Design review of a minibinder against acyl-CoA thioesterase

The target is acyl-CoA thioesterase from Hellea sp.

Target sequence: MKRPSTPKKDIYKYFIRIKTRWNDNDSYGHVNNAIYHEYMDTVVNNFLIEHKITNSSESSPIGFVVSNSCTYFRPVKYPDTLNIGLRIIKIGKSSVTYDVGIFKNNEPEASARGTYVHVYVDKKMRKPICISNKMENKLNKIRSLSN

Starting binder sequence: MVYTIDIKYRMIDGNLAILEVTRYEDGTVLPPVRLLVSADMTPRELRRFFRKAIKLIQKEPDASGYEIITEDEN

Backbone model:
């Protein structure tokens, strides 16, 4: 399995800033690896909410996380500040694949990079449903296929 | 050291899913940790299970005795 390279910030189309918290650190003095998933979950959901792709309406499809991968290049620790970049690298029939870069303290190289996959399902039946053209248009705002 | 933790969620049936956690180090695939979980997990519950699974795969391999968790909170 090929390892992801350390990305530059300029491939990402959407960013949030997060301050690490004391409780993010584990007993080894750096942010617990599980917390990186939470950072990725946060940037993905902030994008979806900001662009009104997901809401609380009964008819809205639910994005179900089916895969999350994270490569750790450098440790992050409290009180680091993180710039978390997001782009979409694939839109399938029912799935969306995100690439997430985690950059600490204005550093140009990522401390971590992850892949995050949603599959959209019907809320009650838990079966995959197709992504609508309207939804895809909104997702395309952060689509990047740069090599 | 650069390493990757890969987490996959796969539904088995309408009520059960498998959460599989794999660690890759320098081209070596370590034995995965697998958790049998409720298919009805909320995002908060999923985050809790991810945290638990990652902690187990980072520690000594007593993960082979890992307990199956099938809780569903309202």
């Amino acid at each position: 399995m090929k390892r992801p390279s350390t990305p530059k910030k300029d491939i990402y189309k959407y960013f949030i800033r997060i301050k690490t918290r004391w409780n993010d650190n584990d007993s080894y003095g750096h942010v617990n690896n599980a917390i990186y998933h939470e950072y990725m979950d946060t940037v993905v959901n902030n994008f979806l909410i900001e662009h009104k792709i997901t809401n609380s309406s009964e008819s809205s499809p639910i994005g179900f996380v089916v895969s999350n991968s994270c490569t750790y290049f450098r440790p992050v620790k409290y009180p680091d500040t993180l710039n978390i970049g997001l782009r979409i690298i694939k839109i399938g029939k029912s799935s969306v694949t995100y690439d997430v870069g985690i950059f600490k303290n204005n550093e140009p190289e990522a401390s971590a990079r992850g892949t995050y996959v949603h599959v959209y399902v019907d809320k009650k039946m838990r079966k995959p449903i197709c992504i609508s053209n309207k939804m895809e248009n909104k997702l395309n705002k952060i689509r990047s296929l740069s090599n | 050291m650069v390493y990757t933790i890969d987490i996959k969620y796969r539904m088995i049936d309408g009520n059960l899913a498998i959460l599989e956690v794999t660690r890759y180090e320098d081209g070596t695939v370590l034995p995965p940790v697998r958790l049998l979980v409720s298919a009805d997990m909320t995002p908060r519950e999923l985050r809790r299970f991810f945290r638990k699974a990652i902690k187990l795969i980072q520690k000594e391999p007593d993960a082979s005795g890992y307990e199956i968790i099938t809780e569903d909170e309202n």

All structures and outcomes described here are computed predictions, and none has been measured in an experiment.

1. For the variant combining p.Ile5Asp and p.Phe50Arg, we'd expect weaker binding than for the parent sequence (the best design so far, here the starting binder). In the parent, Ile5 on the first strand makes a backbone hydrogen bond with target Cys70 and rests against target Tyr72, while Phe50 on the helix lies against target His37 and Asn68. The variant cannot be placed reliably on the target, so its contacts are unknown. Trading hydrophobic side chains for charged ones may cost packing in this setting, but the two effects cannot be separated. Neither substitution is kept.

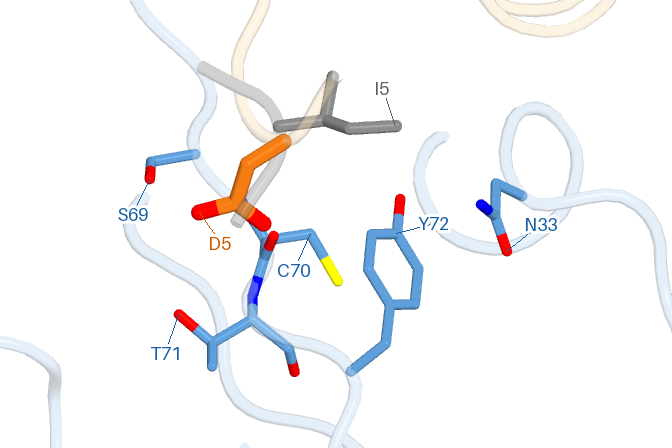
Close-up of p.Ile5Asp with the variant laid onto the parent's pose, showing the old side chain in gray, the new one in orange and target residues, including Asn33, Cys70 and Tyr72, in blue. Each close-up shows one of several predicted models, with close polar atoms joined by dashes; the text follows the consensus of the predictions, so the two can differ.

2. Under p.Ile5Asp with p.Tyr9Phe, predicted binding to the target is worse. Binder Tyr9, farther along the first strand, packs against target Phe64 and Val66 and pairs with the Val66 backbone. Phenylalanine retains the ring and removes only the hydroxyl, so the aspartate is the likelier cause, although no dependable model of the complex is available to support this. The parent sequence stands.

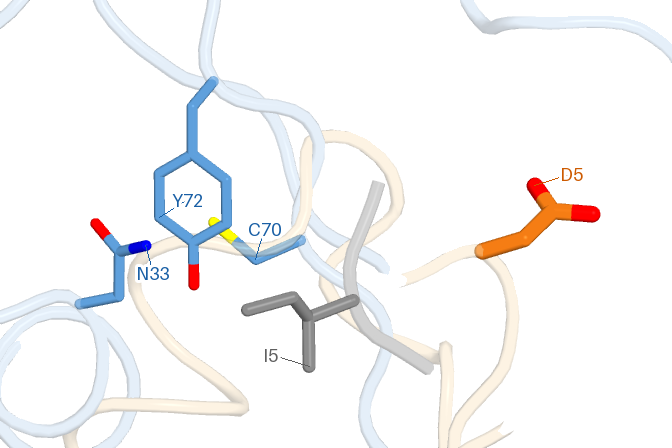
The p.Ile5Asp site, with the variant overlaid on the parent's pose near target Asn33, Cys70 and Tyr72.

3. If p.Ile5Asp alone is introduced into the binder, binding is predicted to weaken. Again no clear binding position emerges, so this substitution is enough to harm the starting design. Aspartate can form the same backbone bond to target Cys70, but its charge is costly to shield from water beside target Tyr72, and this particular parent may be unable to offset that cost. Ile5 stays.

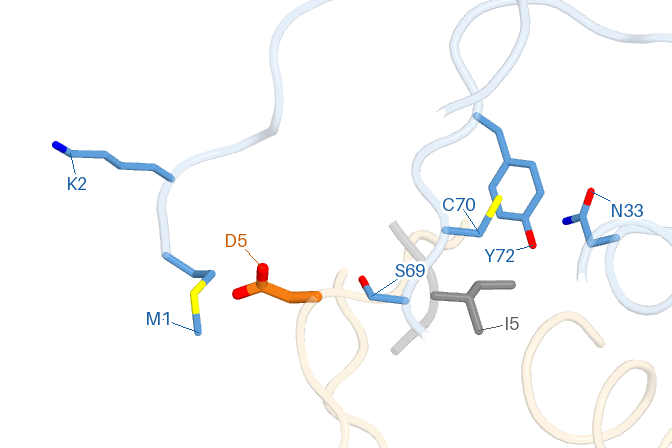
The lone p.Ile5Asp substitution, superposed on the parent's pose, with target Asn33, Ser69, Cys70 and Tyr72.

4. For the variant carrying p.Thr4Val and p.Arg47His, we'd expect binding to be weaker than the parent's. Binder Thr4, on the first strand, both hydrogen-bonds to and packs against target Thr71, and binder Arg47 reaches from the helix to target Glu38. Valine has threonine's shape without its hydroxyl, and histidine is shorter than arginine and mostly uncharged. Either loss could matter, but the variant's placement is too uncertain to tell. Both are dropped.

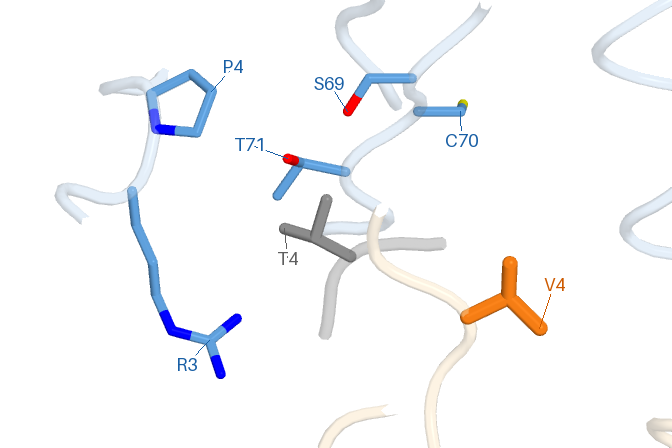
The p.Thr4Val site, with the variant laid onto the parent's pose beside target Ser69, Cys70 and Thr71.

5. Under p.Asp6Glu and p.Ile7Val, modelled binding is better. Both positions lie on the binder's first strand and keep their contacts: Glu6 sits against target Ser69 as Asp6 does, and Val7 retains the backbone hydrogen bond with target Asn68. The contacts therefore do not explain the gain. Glutamate generally suits a strand better than aspartate, and valine suits one well, so a steadier strand is a possible reason. The pair is carried into the new parent sequence.

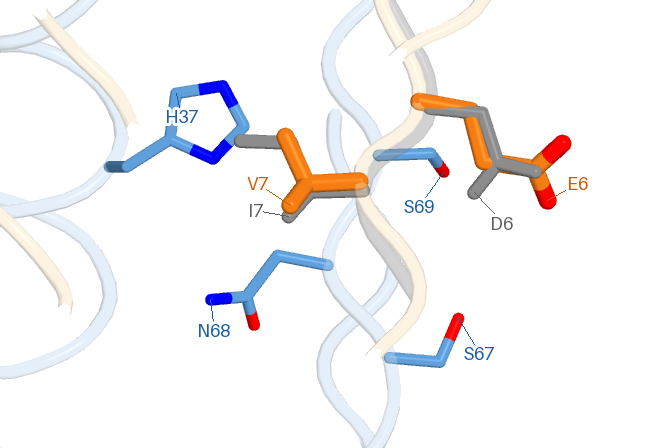
The p.Ile7Val and p.Asp6Glu substitutions with target His37, Ser67, Asn68 and Ser69.

6. If p.Ile5Met is introduced, binding is expected to weaken. In this parent, Ile5 fits against target Asn33 and Tyr72 while its backbone pairs with target Cys70. With methionine, no trustworthy bound arrangement is found. Hydrophobicity alone seems insufficient here, and a long, flexible side chain may fit less well than a compact one. The substitution is discarded.

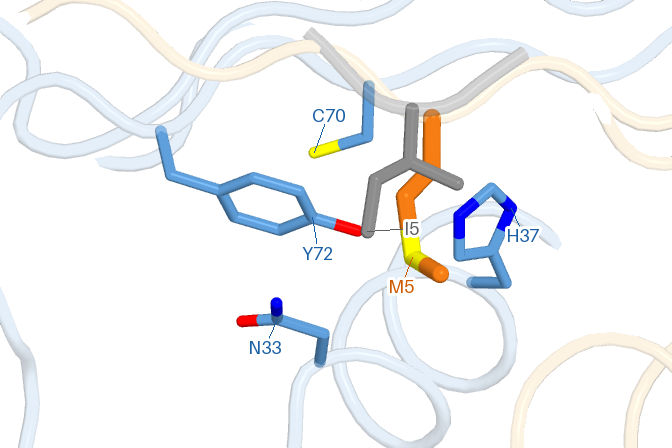
The p.Ile5Met substitution among target Asn33, His37, Cys70 and Tyr72.

7. For the p.Tyr9Phe variant, we'd expect binding on par with the parent's. Binder Phe9 preserves both the backbone hydrogen bond and the packing with target Val66, though it loses tyrosine's contact with target Phe64. The hydroxyl thus appears dispensable, which fits aspartate being the liability in variant 2. With nothing gained, the parent keeps Tyr9.

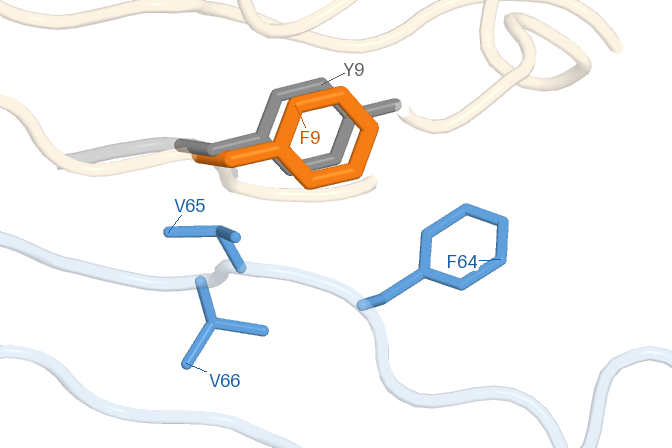
The p.Tyr9Phe substitution alongside target Phe64, Val65 and Val66.

8. Under p.Val2Arg, predicted binding is far worse. Val2, in the loop before the binder's first strand, nestles against target Arg3 and Phe73, whereas the variant has no well-defined position on the target. A plausible reading is that a long, positive side chain both spoils a small nonpolar contact and is repelled by target Arg3. Val2 is retained.

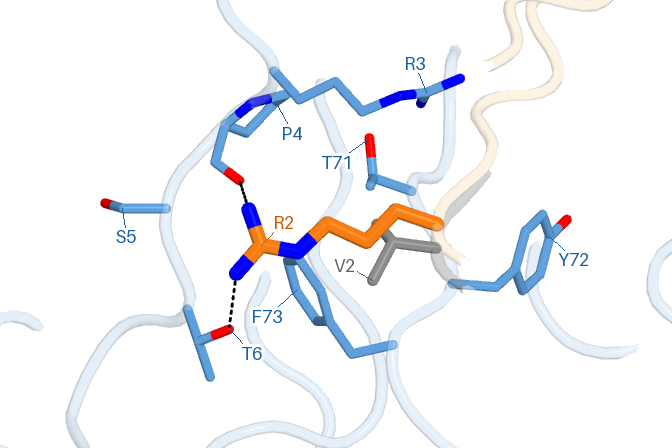
The p.Val2Arg substitution with nearby target residues, including Arg3, Pro4 and Phe73.

9. If p.Gln58Glu is introduced, binding is predicted to improve. Gln58, on the binder's helix, only grazes target Asn33, but Glu58 packs against it and forms a hydrogen bond. A carboxylate is a good acceptor for the asparagine amide, which may secure this end of the helix. Toward the other end, binder Leu46 gains contact with target Val65. This variant becomes the parent sequence.

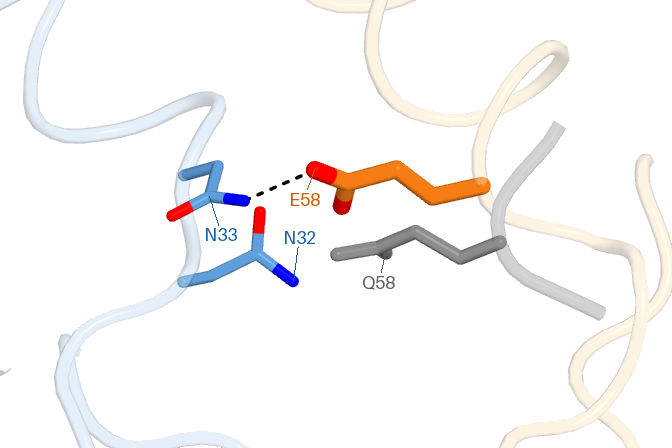
The p.Gln58Glu substitution next to target Asn32 and Asn33.

10. For the p.Leu46Lys variant, we'd expect weaker binding than the parent's. Leu46 on the binder's helix covers target Phe64 and Val65, while Lys46 merely brushes Val65. Binder Tyr9 picks up contact with target Phe64, apparently without making up the difference. This hydrophobic patch probably suits leucine better than a side chain whose charged tip needs water. Leu46 stays.

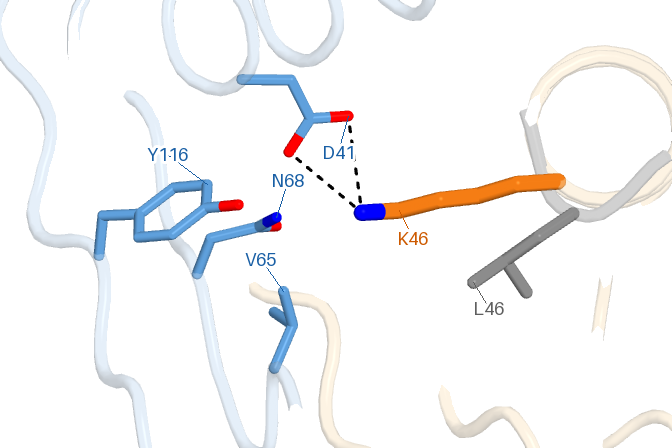
The p.Leu46Lys site, with the parent laid onto the variant's pose, near target Asp41, Val65, Asn68 and Tyr116.

11. Under p.Ile5Asp, p.Leu35Phe, p.Phe50Arg and p.Ile69Gly together, computed binding is better. Binder Asp5 keeps the backbone bond to target Cys70 and the packing against target Tyr72, and adds a hydrogen bond to that tyrosine. Where binder Phe50 lies against target Val65 and Asn68, Arg50 leans on target His37 and forms a salt bridge with target Asp41. Binder positions 35, on the third strand, and 69, in a loop, make no lasting target contact before or after. There are apparent costs: binder Arg47 loses its own salt bridge to target Asp41, binder Tyr3 and Leu46 lose contact with target Asn33 and Val65 respectively, and binder Arg51 comes near the like charge of target Arg21. The new polar bonds may outweigh these, but no single substitution can be credited. Since the same changes at 5 and 50 are unfavorable in variant 1, their effect seems to depend on the surrounding sequence. All four are carried forward.

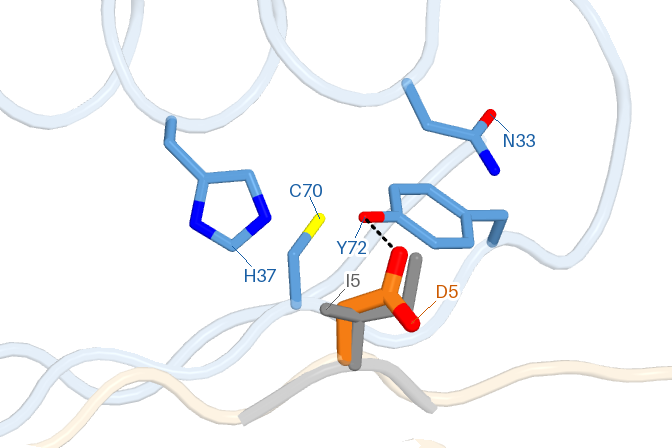
The p.Ile5Asp substitution with target Asn33, His37, Cys70 and Tyr72.

12. If p.Val29Pro is introduced, binding is expected to improve. Neither valine nor proline at this binder loop position touches the target consistently, so direct contacts offer no explanation. Proline restricts the backbone and may hold the loop in a helpful shape. Pro29 joins the parent sequence.

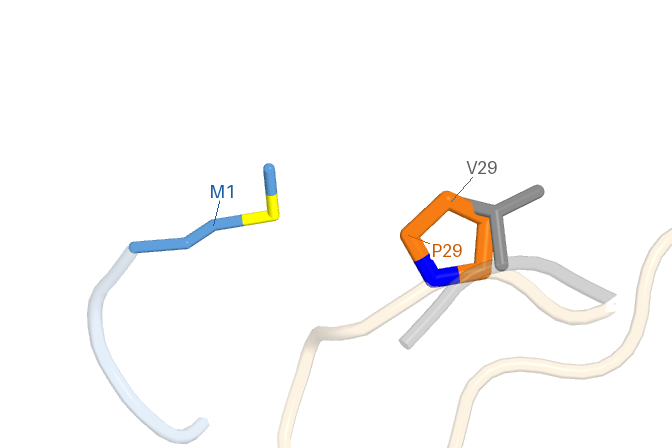
The p.Val29Pro substitution, shown with target Met1.

13. For the p.Met1Phe variant, we'd expect binding to fall below the parent's. The binder's first residue sits in the terminal loop and has no persistent target contact as either methionine or phenylalanine. The contacts leave this decline unexplained, and the binder keeps Met1.

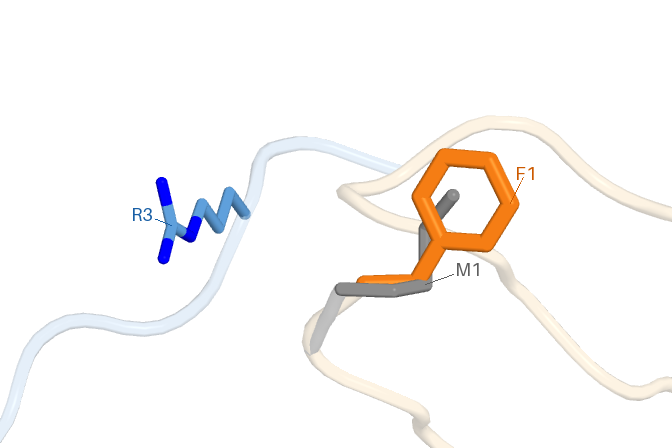
The binder's p.Met1Phe substitution, shown with target Arg3.

14. Under p.Lys55Glu, predicted binding is essentially unaffected. Lys55 on the binder's helix rests against target Asn32, while Glu55 only skims target Asn32 and Ala34, and binder Glu58 loses a hydrogen bond it makes to Asn32 in the parent. Tolerance of both the charge reversal and these losses suggests that target Asn32 contributes little. The parent is unchanged.

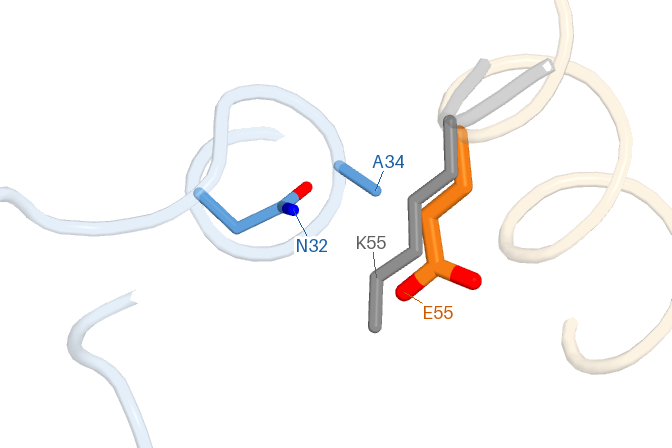
The p.Lys55Glu substitution beside target Asn32 and Ala34.

15. If p.Tyr9Glu and p.Ala39Lys are introduced, binding is predicted to weaken greatly. In the parent, Tyr9 lies against target Phe64 and pairs with the backbone of target Val66, and the backbone of loop residue Ala39 hydrogen-bonds to target Arg126. The variant yields no credible bound structure. Glutamate would bring charge to a hydrophobic patch and lysine would put positive charge near an arginine, so either or both could be responsible. Neither is kept.

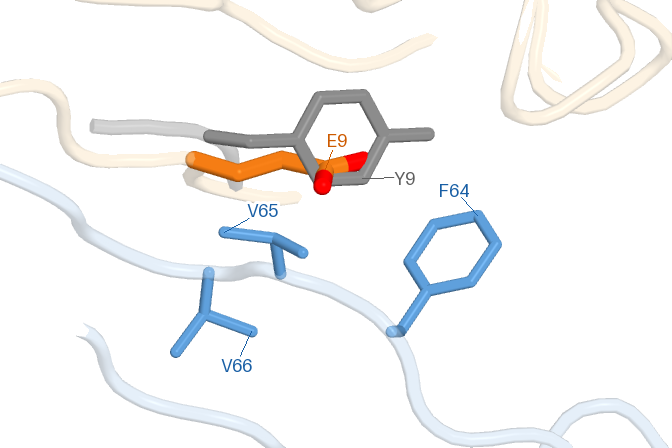
The p.Tyr9Glu site, with the variant superposed on the parent's pose near target Phe64, Val65 and Val66.

16. For the p.Asp5Ile variant, which restores the starting residue, we'd expect binding about level with the parent's. Binder Ile5 keeps the backbone bond to target Cys70 and packs against target His37 and Tyr72, giving up aspartate's hydrogen bond to Tyr72. Elsewhere, binder Val2 gains contact with target Pro4, and binder Glu58 loses its bond to target Asn32. Packing and hydrogen bonding appear to trade evenly here, which suggests that Asp5 is not the main source of the gain in variant 11. The parent retains Asp5.

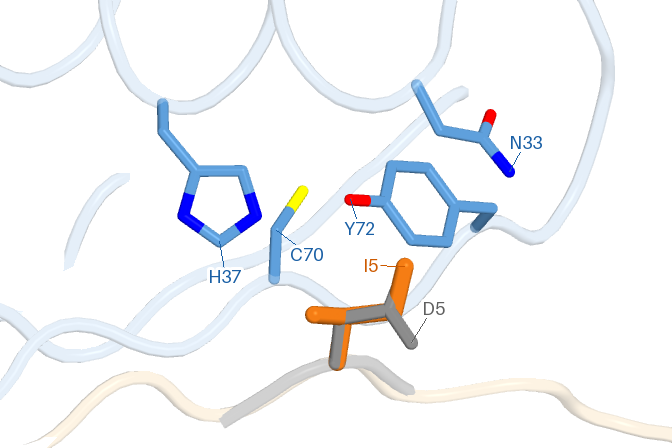
The p.Asp5Ile substitution among target Asn33, His37, Cys70 and Tyr72.

17. Under p.Tyr3Gln, modelled binding is worse. Tyr3, at the start of the binder's first strand, meets target Tyr72 through both backbone hydrogen bonding and packing. Gln3 preserves only the backbone pairing, so the aromatic ring probably supplies useful contact that a flexible polar side chain does not. The substitution is not adopted.

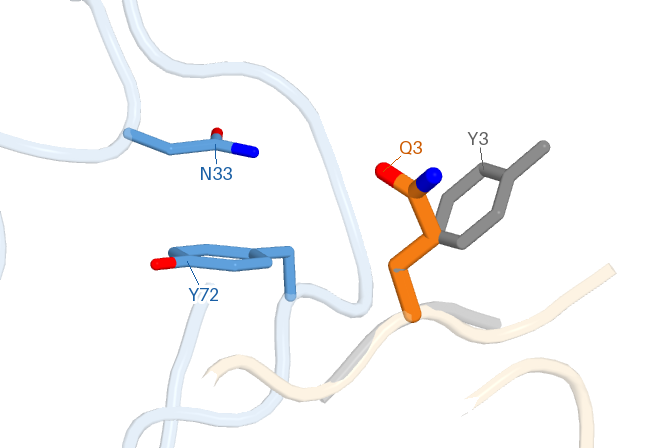
The p.Tyr3Gln substitution near target Asn33 and Tyr72.

The best design overall is variant 12, which carries p.Ile5Asp, p.Asp6Glu, p.Ile7Val, p.Val29Pro, p.Leu35Phe, p.Phe50Arg, p.Gln58Glu and p.Ile69Gly. Its predicted binding is far better than the starting binder's, and its interface is modelled with confidence.

Final binder sequence: MVYTDEVKYRMIDGNLAILEVTRYEDGTPLPPVRFLVSADMTPRELRRFRRKAIKLIEKEPDASGYEIGTEDEN

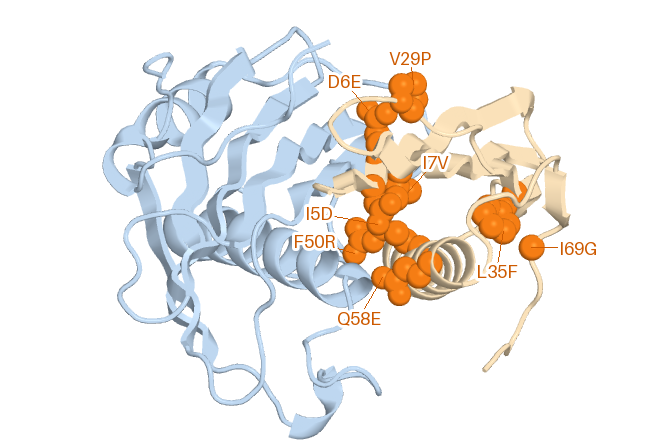
The whole final complex, with the target in pale blue, the binder in pale orange and the side chains that differ from the start as orange spheres.

The predictions favor a binder whose first strand pairs with the target's strand, joining the backbones of binder positions 3, 5, 7 and 9 to target Tyr72, Cys70, Asn68 and Val66 respectively. On the binder strand they favor aromatic rings at 3 and 9, glutamate at 6 together with valine at 7, and a compact residue at 5, where aspartate matches isoleucine in the improved sequence but is harmful in the starting one. Binder Val2 suits the contact with target Phe73. The hydrogen bonds from binder Thr4 to target Thr71 and from the binder's Ala39 backbone to target Arg126 also look worth preserving, though neither position is tested alone.

On the binder's helix, the predictions favor a hydrophobic residue at 46 against target Phe64 and glutamate at 58 to bond with target Asn33. The best design also pairs binder Arg50 with target Asp41 and binder Arg51 with target Glu38, and packs binder Pro43 against target Ile62 and Phe64 and binder Ile54 against target Ala34 and His37, although the individual value of these contacts is untested. Position 55 tolerates either charge. Outside the helix, binder Asp26 forms a salt bridge with target Arg3, and proline is preferred to valine at 29 despite making no steady contact.

The predictions argue against giving the binder arginine at 2 or the combination of glutamate at 9 and lysine at 39, which cause the largest losses. They also disfavor phenylalanine at 1, glutamine at 3, methionine at 5, lysine at 46, and valine at 4 combined with histidine at 47. Overall, they favor charge where it finds a polar or oppositely charged partner, and nonpolar side chains over the target's hydrophobic patches.